Client: The target is the ribonuclease VapC from Micrococcales.

Target sequence: MTLVVDASAIAELLLGTQRGRRVAQAVSQEDLVAPQHLTVEVVSVLRGWYLGGHITDQEARQALQEFTLLGVRELPGVDLLDAVWDLRNNVSVYDAMYVALARELECRLLSLDARLIKAVPGTVIAP

Starting minibinder: NKIIIWIIFIIFAFPYFLKDLRRVEEELEEAIEDGSAEGLLEALLNLKRAIIRFTRPVILGLKFIKKDIEYLERNDDDDDDDDDFFRR

In silico complex, binder last:
Amino acid sequence: MTLVVDASAIAELLLGTQRGRRVAQAVSQEDLVAPQHLTVEVVSVLRGWYLGGHITDQEARQALQEFTLLGVRELPGVDLLDAVWDLRNNVSVYDAMYVALARELECRLLSLDARLIKAVPGTVIAP
Amino acid sequence: NKIIIWIIFIIFAFPYFLKDLRRVEEELEEAIEDGSAEGLLEALLNLKRAIIRFTRPVILGLKFIKKDIEYLERNDDDDDDDDDFFRR
Repeated sequence: MTLVVDASAIAELLLGTQRGRRVAQAVSQEDLVAPQHLTVEVVSVLRGWYLGGHITDQEARQALQEFTLLGVRELPGVDLLDAVWDLRNNVSVYDAMYVALARELECRLLSLDARLIKAVPGTVIAP
Repeated sequence: NKIIIWIIFIIFAFPYFLKDLRRVEEELEEAIEDGSAEGLLEALLNLKRAIIRFTRPVILGLKFIKKDIEYLERNDDDDDDDDDFFRR
């Protein structure tokens, strides 16, 4: 089945946290999709952890390699702009793109962001 | 216990992988019969997706097994006596 994943879920998976372990179980057999900005967000999170001294250069490079092996299909969002705009009062534009994609594909968005899960219940699920 | 759970998970995933491969085989046969380059390319993309869906559990399982081993080695180095939750 198809599952949309966001950067909060993917980053914790790559960093191997306890919540990341639950993400790993939830995504193992799914067809993973995301908006095209997922890659930028994931790299940005890893950069933040590196600059903060939480991971080494080698750990960051390993995580980037592992990200490419997850096989997340990144889809363009230009056809989702009306749906994203309709969410402008509920969530950020970045988050709205994930929600709009999940709704377009008639599937769920897996996230670790508690505020997003609360803001769009039913569409956004935790692992 | 966690390694056994991963092996069981992979065993249950294998029939779905075989089903995906059978579907790809059918798509390839249709593309060859039709002479369709587009159909051939789509079938190859579906093969790639099937392979990723089957291999992902293996890769993720190995990642977390490695994390578990590293955790035990760090705790063993930090405390030579024992950890109440782990046996040596």

Consultant: Every structure and binding outcome discussed here is computed, not measured.

Client: The first step substitutes F64R in the binder. What happens?

Consultant: It is predicted to bind far more weakly. F64, in the binder's second helix, lies against target L13, G16, G20, R21 and A24, and with arginine there is no reliable placement of the binder. A positive charge probably suits neither this largely nonpolar patch nor the target's own R21. The starting design remains the incumbent, the best so far.

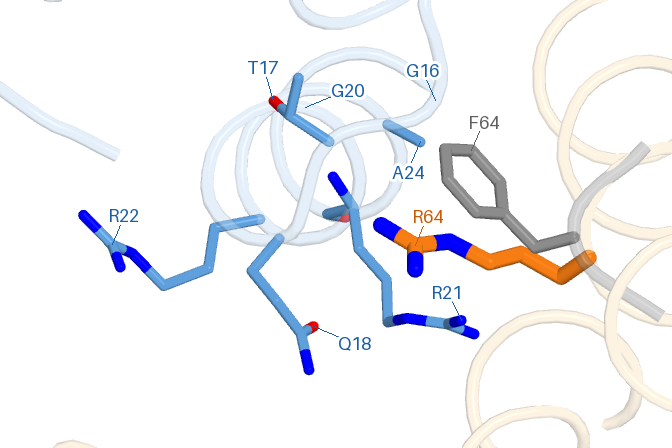
F64R overlaid on the earlier pose near target G16, G20, R21 and A24, with the old side chain gray, the new one orange and target residues blue. These views use one predicted model apiece and draw its polar contacts as dashes; only those that persist from model to model count as bonds in the text.

Client: What about F9N/F64L?

Consultant: Predicted affinity is far lower, and the binding position is again uncertain. F9, in the binder's first helix, had rested on target S28 and Q29. Leucine keeps position 64 hydrophobic, but the pair removes two broad rings from the interface, and either loss could be responsible.

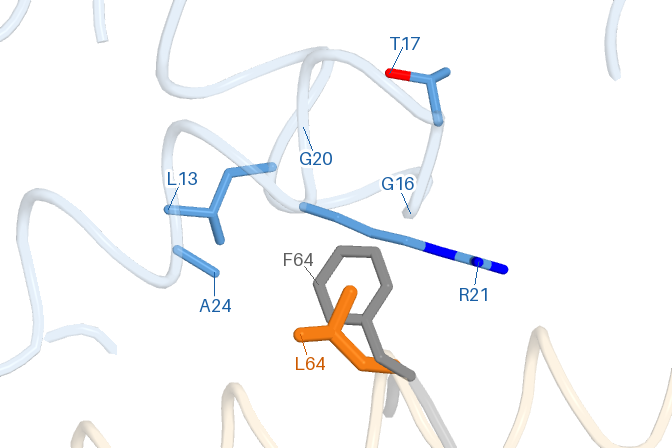
F64L near target L13, G16, G20, R21 and A24.

Client: And I59Y/K63I, both in the second helix?

Consultant: That ranks lower, with no dependable model of the complex. Binder I59 had touched target L69, while K63 had hydrogen-bonded to the backbone of target L14 and formed a salt bridge with E66. Isoleucine can make neither polar interaction, a plausible cost, though the bulkier tyrosine may also contribute.

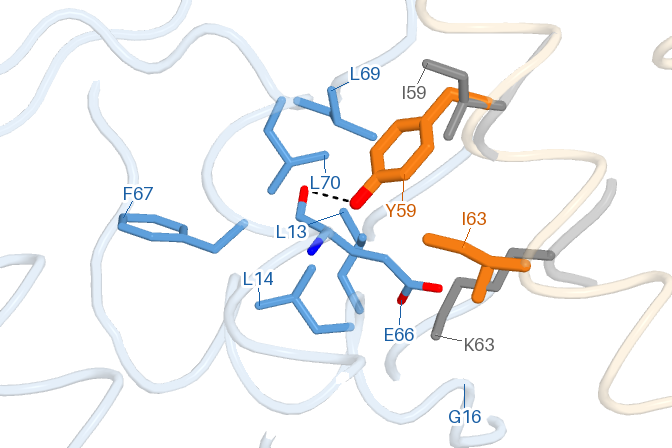
I59Y/K63I near target L14, E66, L69 and L70.

Client: What does D81F do in the binder's tail?

Consultant: It is predicted to bind more tightly and becomes the incumbent. Neither side chain holds a lasting contact with the target, so any effect seems indirect. Elsewhere, binder W6 gains contact with target R21, F9 with Q25 and Y16 with Q29. Binder K2 is no longer close to the like-charged R21, and F64 loses target G20. The first helix appears better seated, though the contacts don't say why.

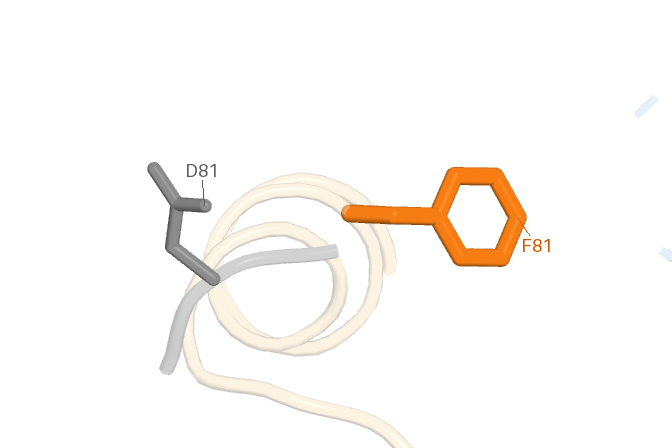
D81F, with the old binder overlaid on the new pose and no target residue close enough to draw.

Client: Next, the binder takes R22E/F64Y.

Consultant: This is predicted to bind worse than the incumbent. Y64 keeps the ring's contacts with target G16, R21 and A24 and adds hydrogen bonds to the backbone of L13 and G20, while binder L60 loses target L70. Binder position 22 has no consistent contact before or after. Extra hydrogen bonds evidently don't guarantee a gain, and neither substitution can be blamed alone.

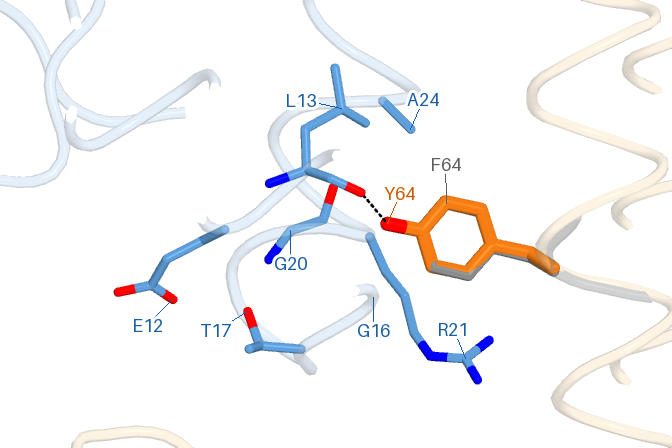
F64Y near target L13, G16, G20, R21 and A24.

Client: How does R53Q/F64Q fare?

Consultant: It ranks far lower, and the binder has no convincing position on the target. R53, in the second helix, had lain against target Q29 and formed a salt bridge with D31. Glutamine offers neither that charge nor, at 64, an aromatic face, so two likely anchors go at once.

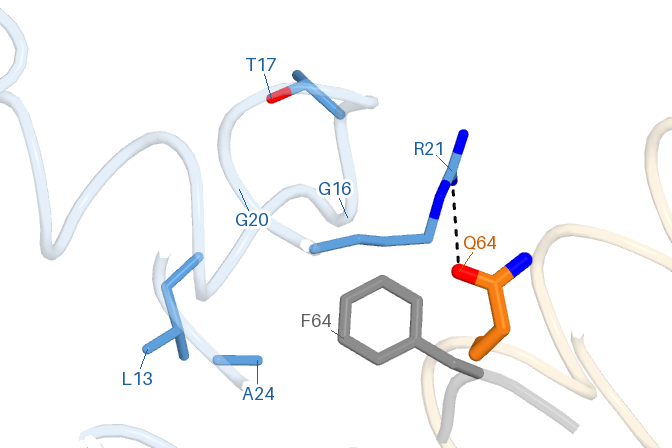
F64Q near target L13, G16, R21 and A24.

Client: And R88Q, at the binder's C-terminus?

Consultant: Predicted affinity is lower. Neither residue engages the target consistently, yet three first-helix contacts disappear: W6 with target R21, F9 with S28 and Y16 with Q29. Binder K2 also returns to the vicinity of R21. That may account for the decline, but the link to the tail is unexplained.

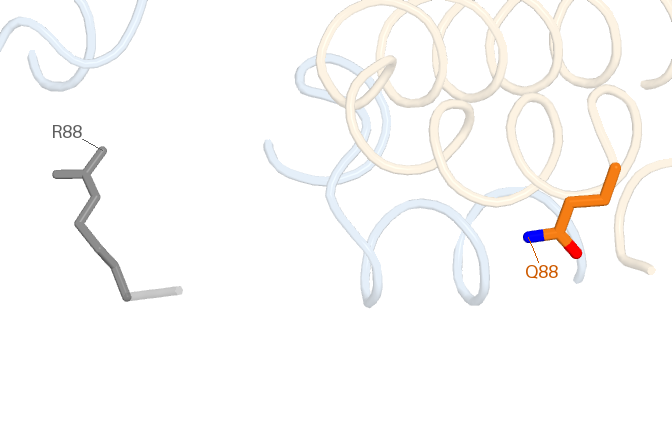
R88Q, with the old binder overlaid on the new pose and no target residue within drawing range.

Client: What comes of R56D/F86W?

Consultant: The pair is predicted to bind far worse, with no trustworthy pose. R56, in the second helix, had hydrogen-bonded to the backbone of target V27, S28, E30 and L70 while lying against L32. Aspartate is much shorter and cannot donate hydrogen bonds to backbone carbonyls. Since F86 in the tail had no stable contact, R56D is the likelier cause, though it isn't isolated.

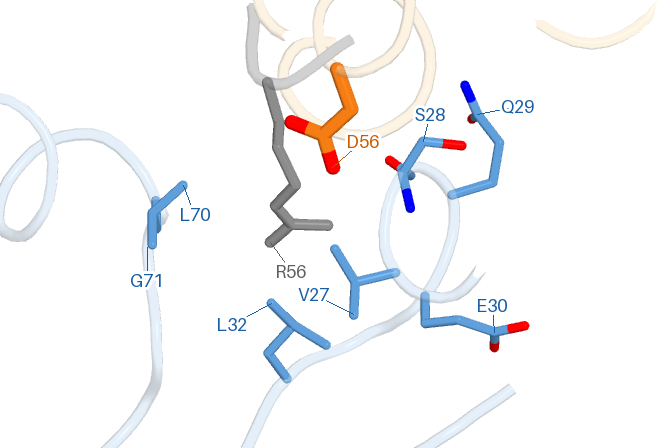
R56D overlaid on the earlier pose near target V27, S28, E30, L32 and L70.

Client: What about F86L alone?

Consultant: Predicted affinity is essentially unchanged. Leucine stays as uninvolved with the target as phenylalanine was, so this tail position seems not to need a ring. The incumbent still carries only D81F.

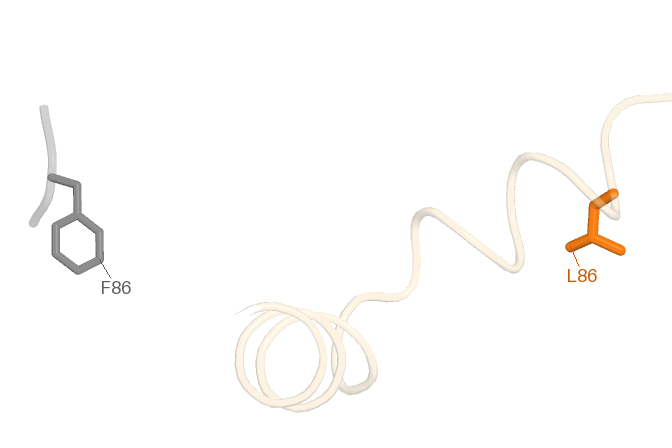
F86L, with the old binder overlaid on the new pose and no target residue near enough to show.

Client: The next step is R49A/L60N, in the second helix.

Consultant: It ranks far lower and cannot be placed with confidence. Removing R49 should relieve a like-charge approach to target R73. But binder L60 had nestled against target L13, A24 and L70, and polar asparagine is a poor match for them. I suspect that loss, although the two effects can't be separated.

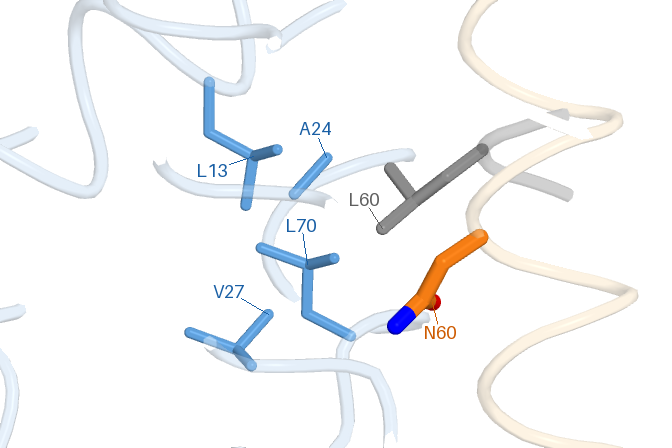
L60N near target L13, A24, V27 and L70.

Client: And I59R/F81D?

Consultant: That is predicted to bind more weakly. R59 touches target L69 as isoleucine did, presumably through the nonpolar part of its chain, while binder L60 loses target L70. Position 81 still has no regular contact, but F81D undoes the earlier gain, which could explain the drop without any fault in arginine.

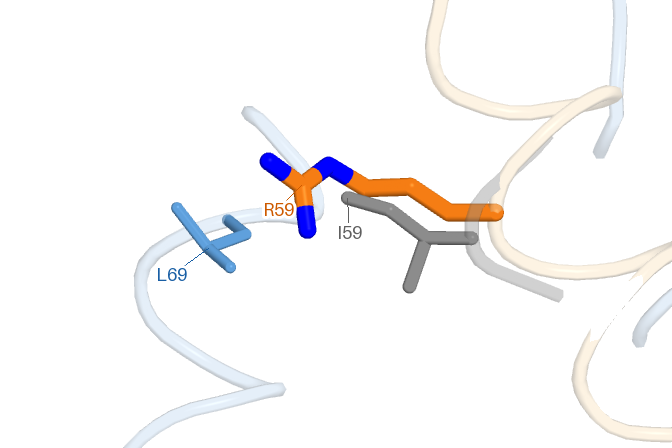
I59R beside target L69.

Client: What does W6E do in the first helix?

Consultant: It lowers predicted affinity. Tryptophan had covered target R21, A24 and Q25, whereas glutamate makes only a salt bridge with R21. Binder F9 also loses target Q25, and K2 again sits near R21. An exposed charge pair apparently cannot replace the ring's broad packing.

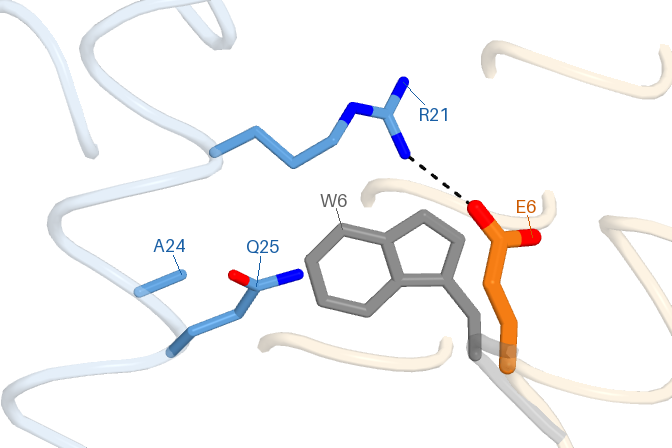
W6E near target R21, A24 and Q25.

Client: How about A13E, further along that helix?

Consultant: It is predicted to bind worse. Both side chains only graze target Q29, but binder W6 loses its hold on target R21, A24 and Q25, while F64 regains G20. The larger, charged residue may shift the first helix, costing more than that small gain repays.

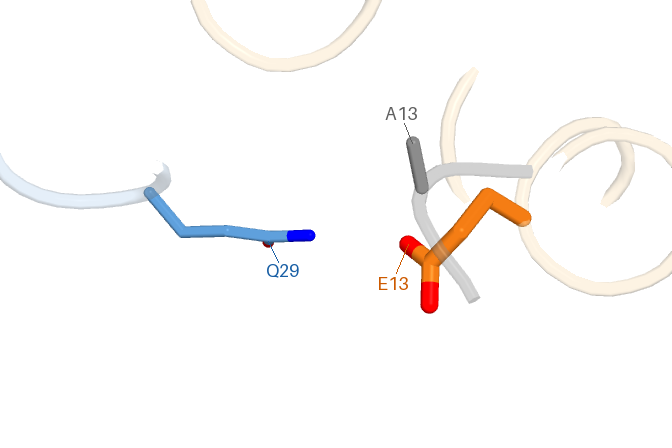
A13E beside target Q29.

Client: What follows from N1E/F86Q?

Consultant: Predicted affinity is far lower, and the pose becomes unreliable. Binder N1 had only brushed target Q18 and R21, and F86 had no persistent contact, so the interface doesn't explain a drop this large. Position 86 tolerated leucine and might prefer a nonpolar residue, but N1E could equally be responsible.

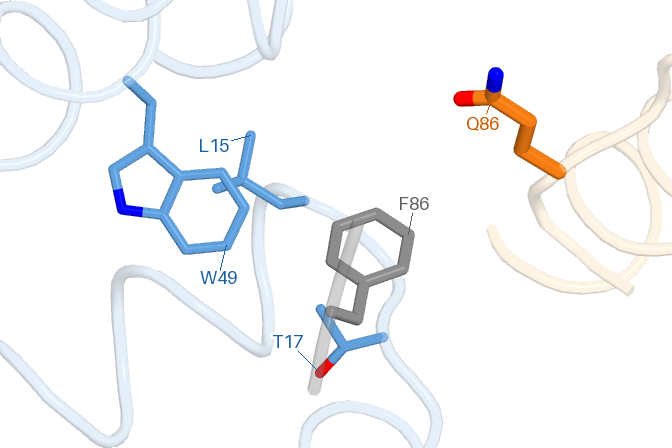
F86Q overlaid on the earlier pose, with target L15, T17 and W49.

Client: And P57N/I59R?

Consultant: This is predicted to bind far more tightly and becomes the incumbent, with F81 retained. Binder P57 had only skimmed target S28 and Q29; N57 rests on S28 and hydrogen-bonds to its backbone. R59 keeps the contact with target L69. Binder R49 gains contact with target D31 and R53 with E30, while R56 gives up its hydrogen bond to S28 and its packing on V27 and S28.

Replacing proline may also regularize the second helix by restoring a backbone hydrogen-bond donor. That makes P57N an attractive explanation, but neither substitution appears alone, so the credit belongs to the pair.

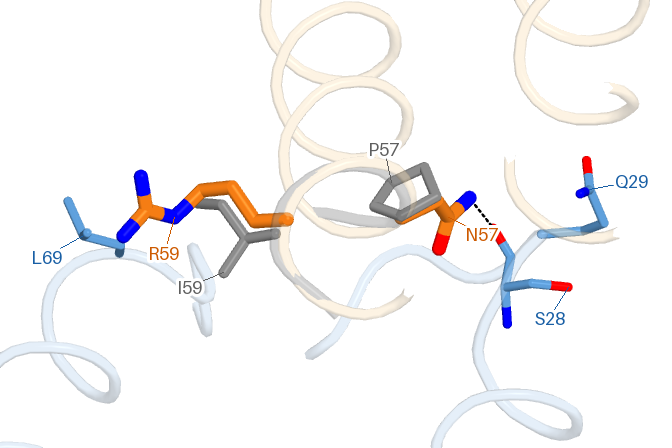
P57N/I59R near target S28, Q29 and L69.

Client: What about F9Y/F64Y?

Consultant: It ranks about level with the new incumbent and isn't carried forward. Both rings keep their packing, Y9 on target A24, Q25 and S28, and Y64 on G16, R21 and A24. They add hydrogen bonds to the backbone of A24 and L13, respectively, perhaps only repaying the cost of taking the hydroxyls out of water. Tyrosine at 64 is tolerated in this setting, so the earlier decline with R22E/F64Y needn't have come from it.

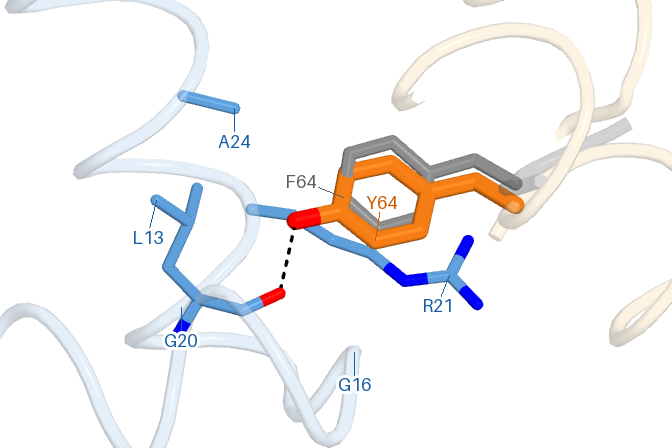
F64Y near target L13, G16, R21 and A24.

Client: And L60R?

Consultant: It is predicted to bind far more weakly, leaving no credible pose. In the incumbent, binder L60 sits against target L13. Arginine would probably force a long, charged side chain into a nonpolar site. This single substitution supports the earlier suspicion about L60N: the position seems to need a hydrophobic residue.

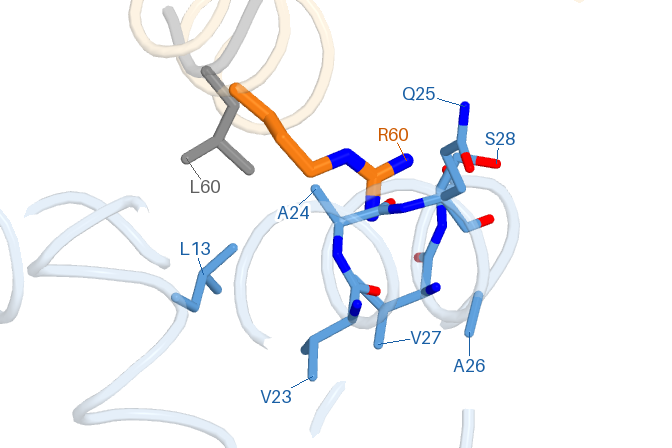
L60R overlaid on the earlier pose near target L13, A24, V27 and S28.

Client: What do K2Q/I5V do near the binder's N-terminus?

Consultant: They leave predicted affinity about the same, so the incumbent stays. Binder K2's faint contact with target Q18 fades with glutamine, and valine just reaches target Q25, as isoleucine did. Binder R56 recovers its hydrogen bond to the backbone of target S28, without evident benefit. Both positions appear peripheral.

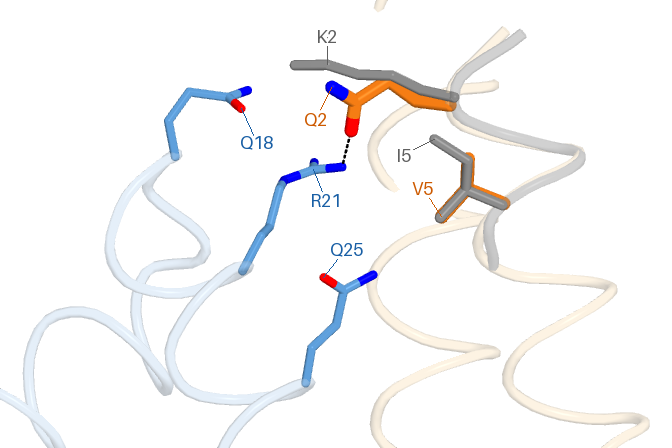
K2Q/I5V near target Q18, R21 and Q25.

Client: Which design is best overall?

Consultant: The one carrying P57N/I59R/D81F. It is predicted to bind far better than the starting design, with a confidently modelled interface.

Final sequence: NKIIIWIIFIIFAFPYFLKDLRRVEEELEEAIEDGSAEGLLEALLNLKRAIIRFTRNVRLGLKFIKKDIEYLERNDDDDDFDDDFFRR

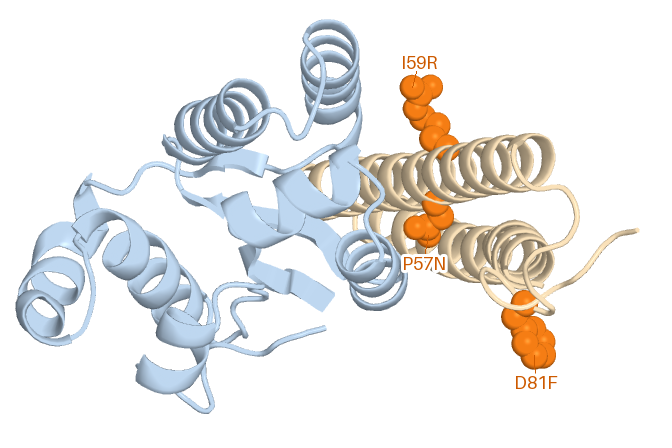
The whole final complex, with the target pale blue, the binder pale orange and side chains that differ from the start as orange spheres.

Client: So what does this target want from a binder?

Consultant: The predictions favor nonpolar packing flanked by polar anchors, mostly from the second helix. At the center, they favor leucine at binder position 60 against target L13, and an aromatic ring at 64 over target G16, R21 and A24. From the first helix, W6 and an aromatic residue at 9 cover the target helix from R21 to S28, and Y16 reaches Q29.

Around that core, binder R56 and N57 hydrogen-bond to the target backbone between V27 and E30, R53 pairs with target D31, and K63 engages both the L14 backbone and E66. The evidence for these comes from paired substitutions, so their individual worth is less certain, as is that of R59 against target L69. Binder D68 also pairs with target R21, but is never varied. In the tail, the predictions favor F81 and R88 for reasons no direct contact reveals.

They disfavor arginine at 60 or 64, glutamate at 6 or 13, and pairs of substitutions that strip away the polar anchors. Above all, they caution against trading broad packing for a salt bridge, or assuming that an added hydrogen bond will raise predicted affinity.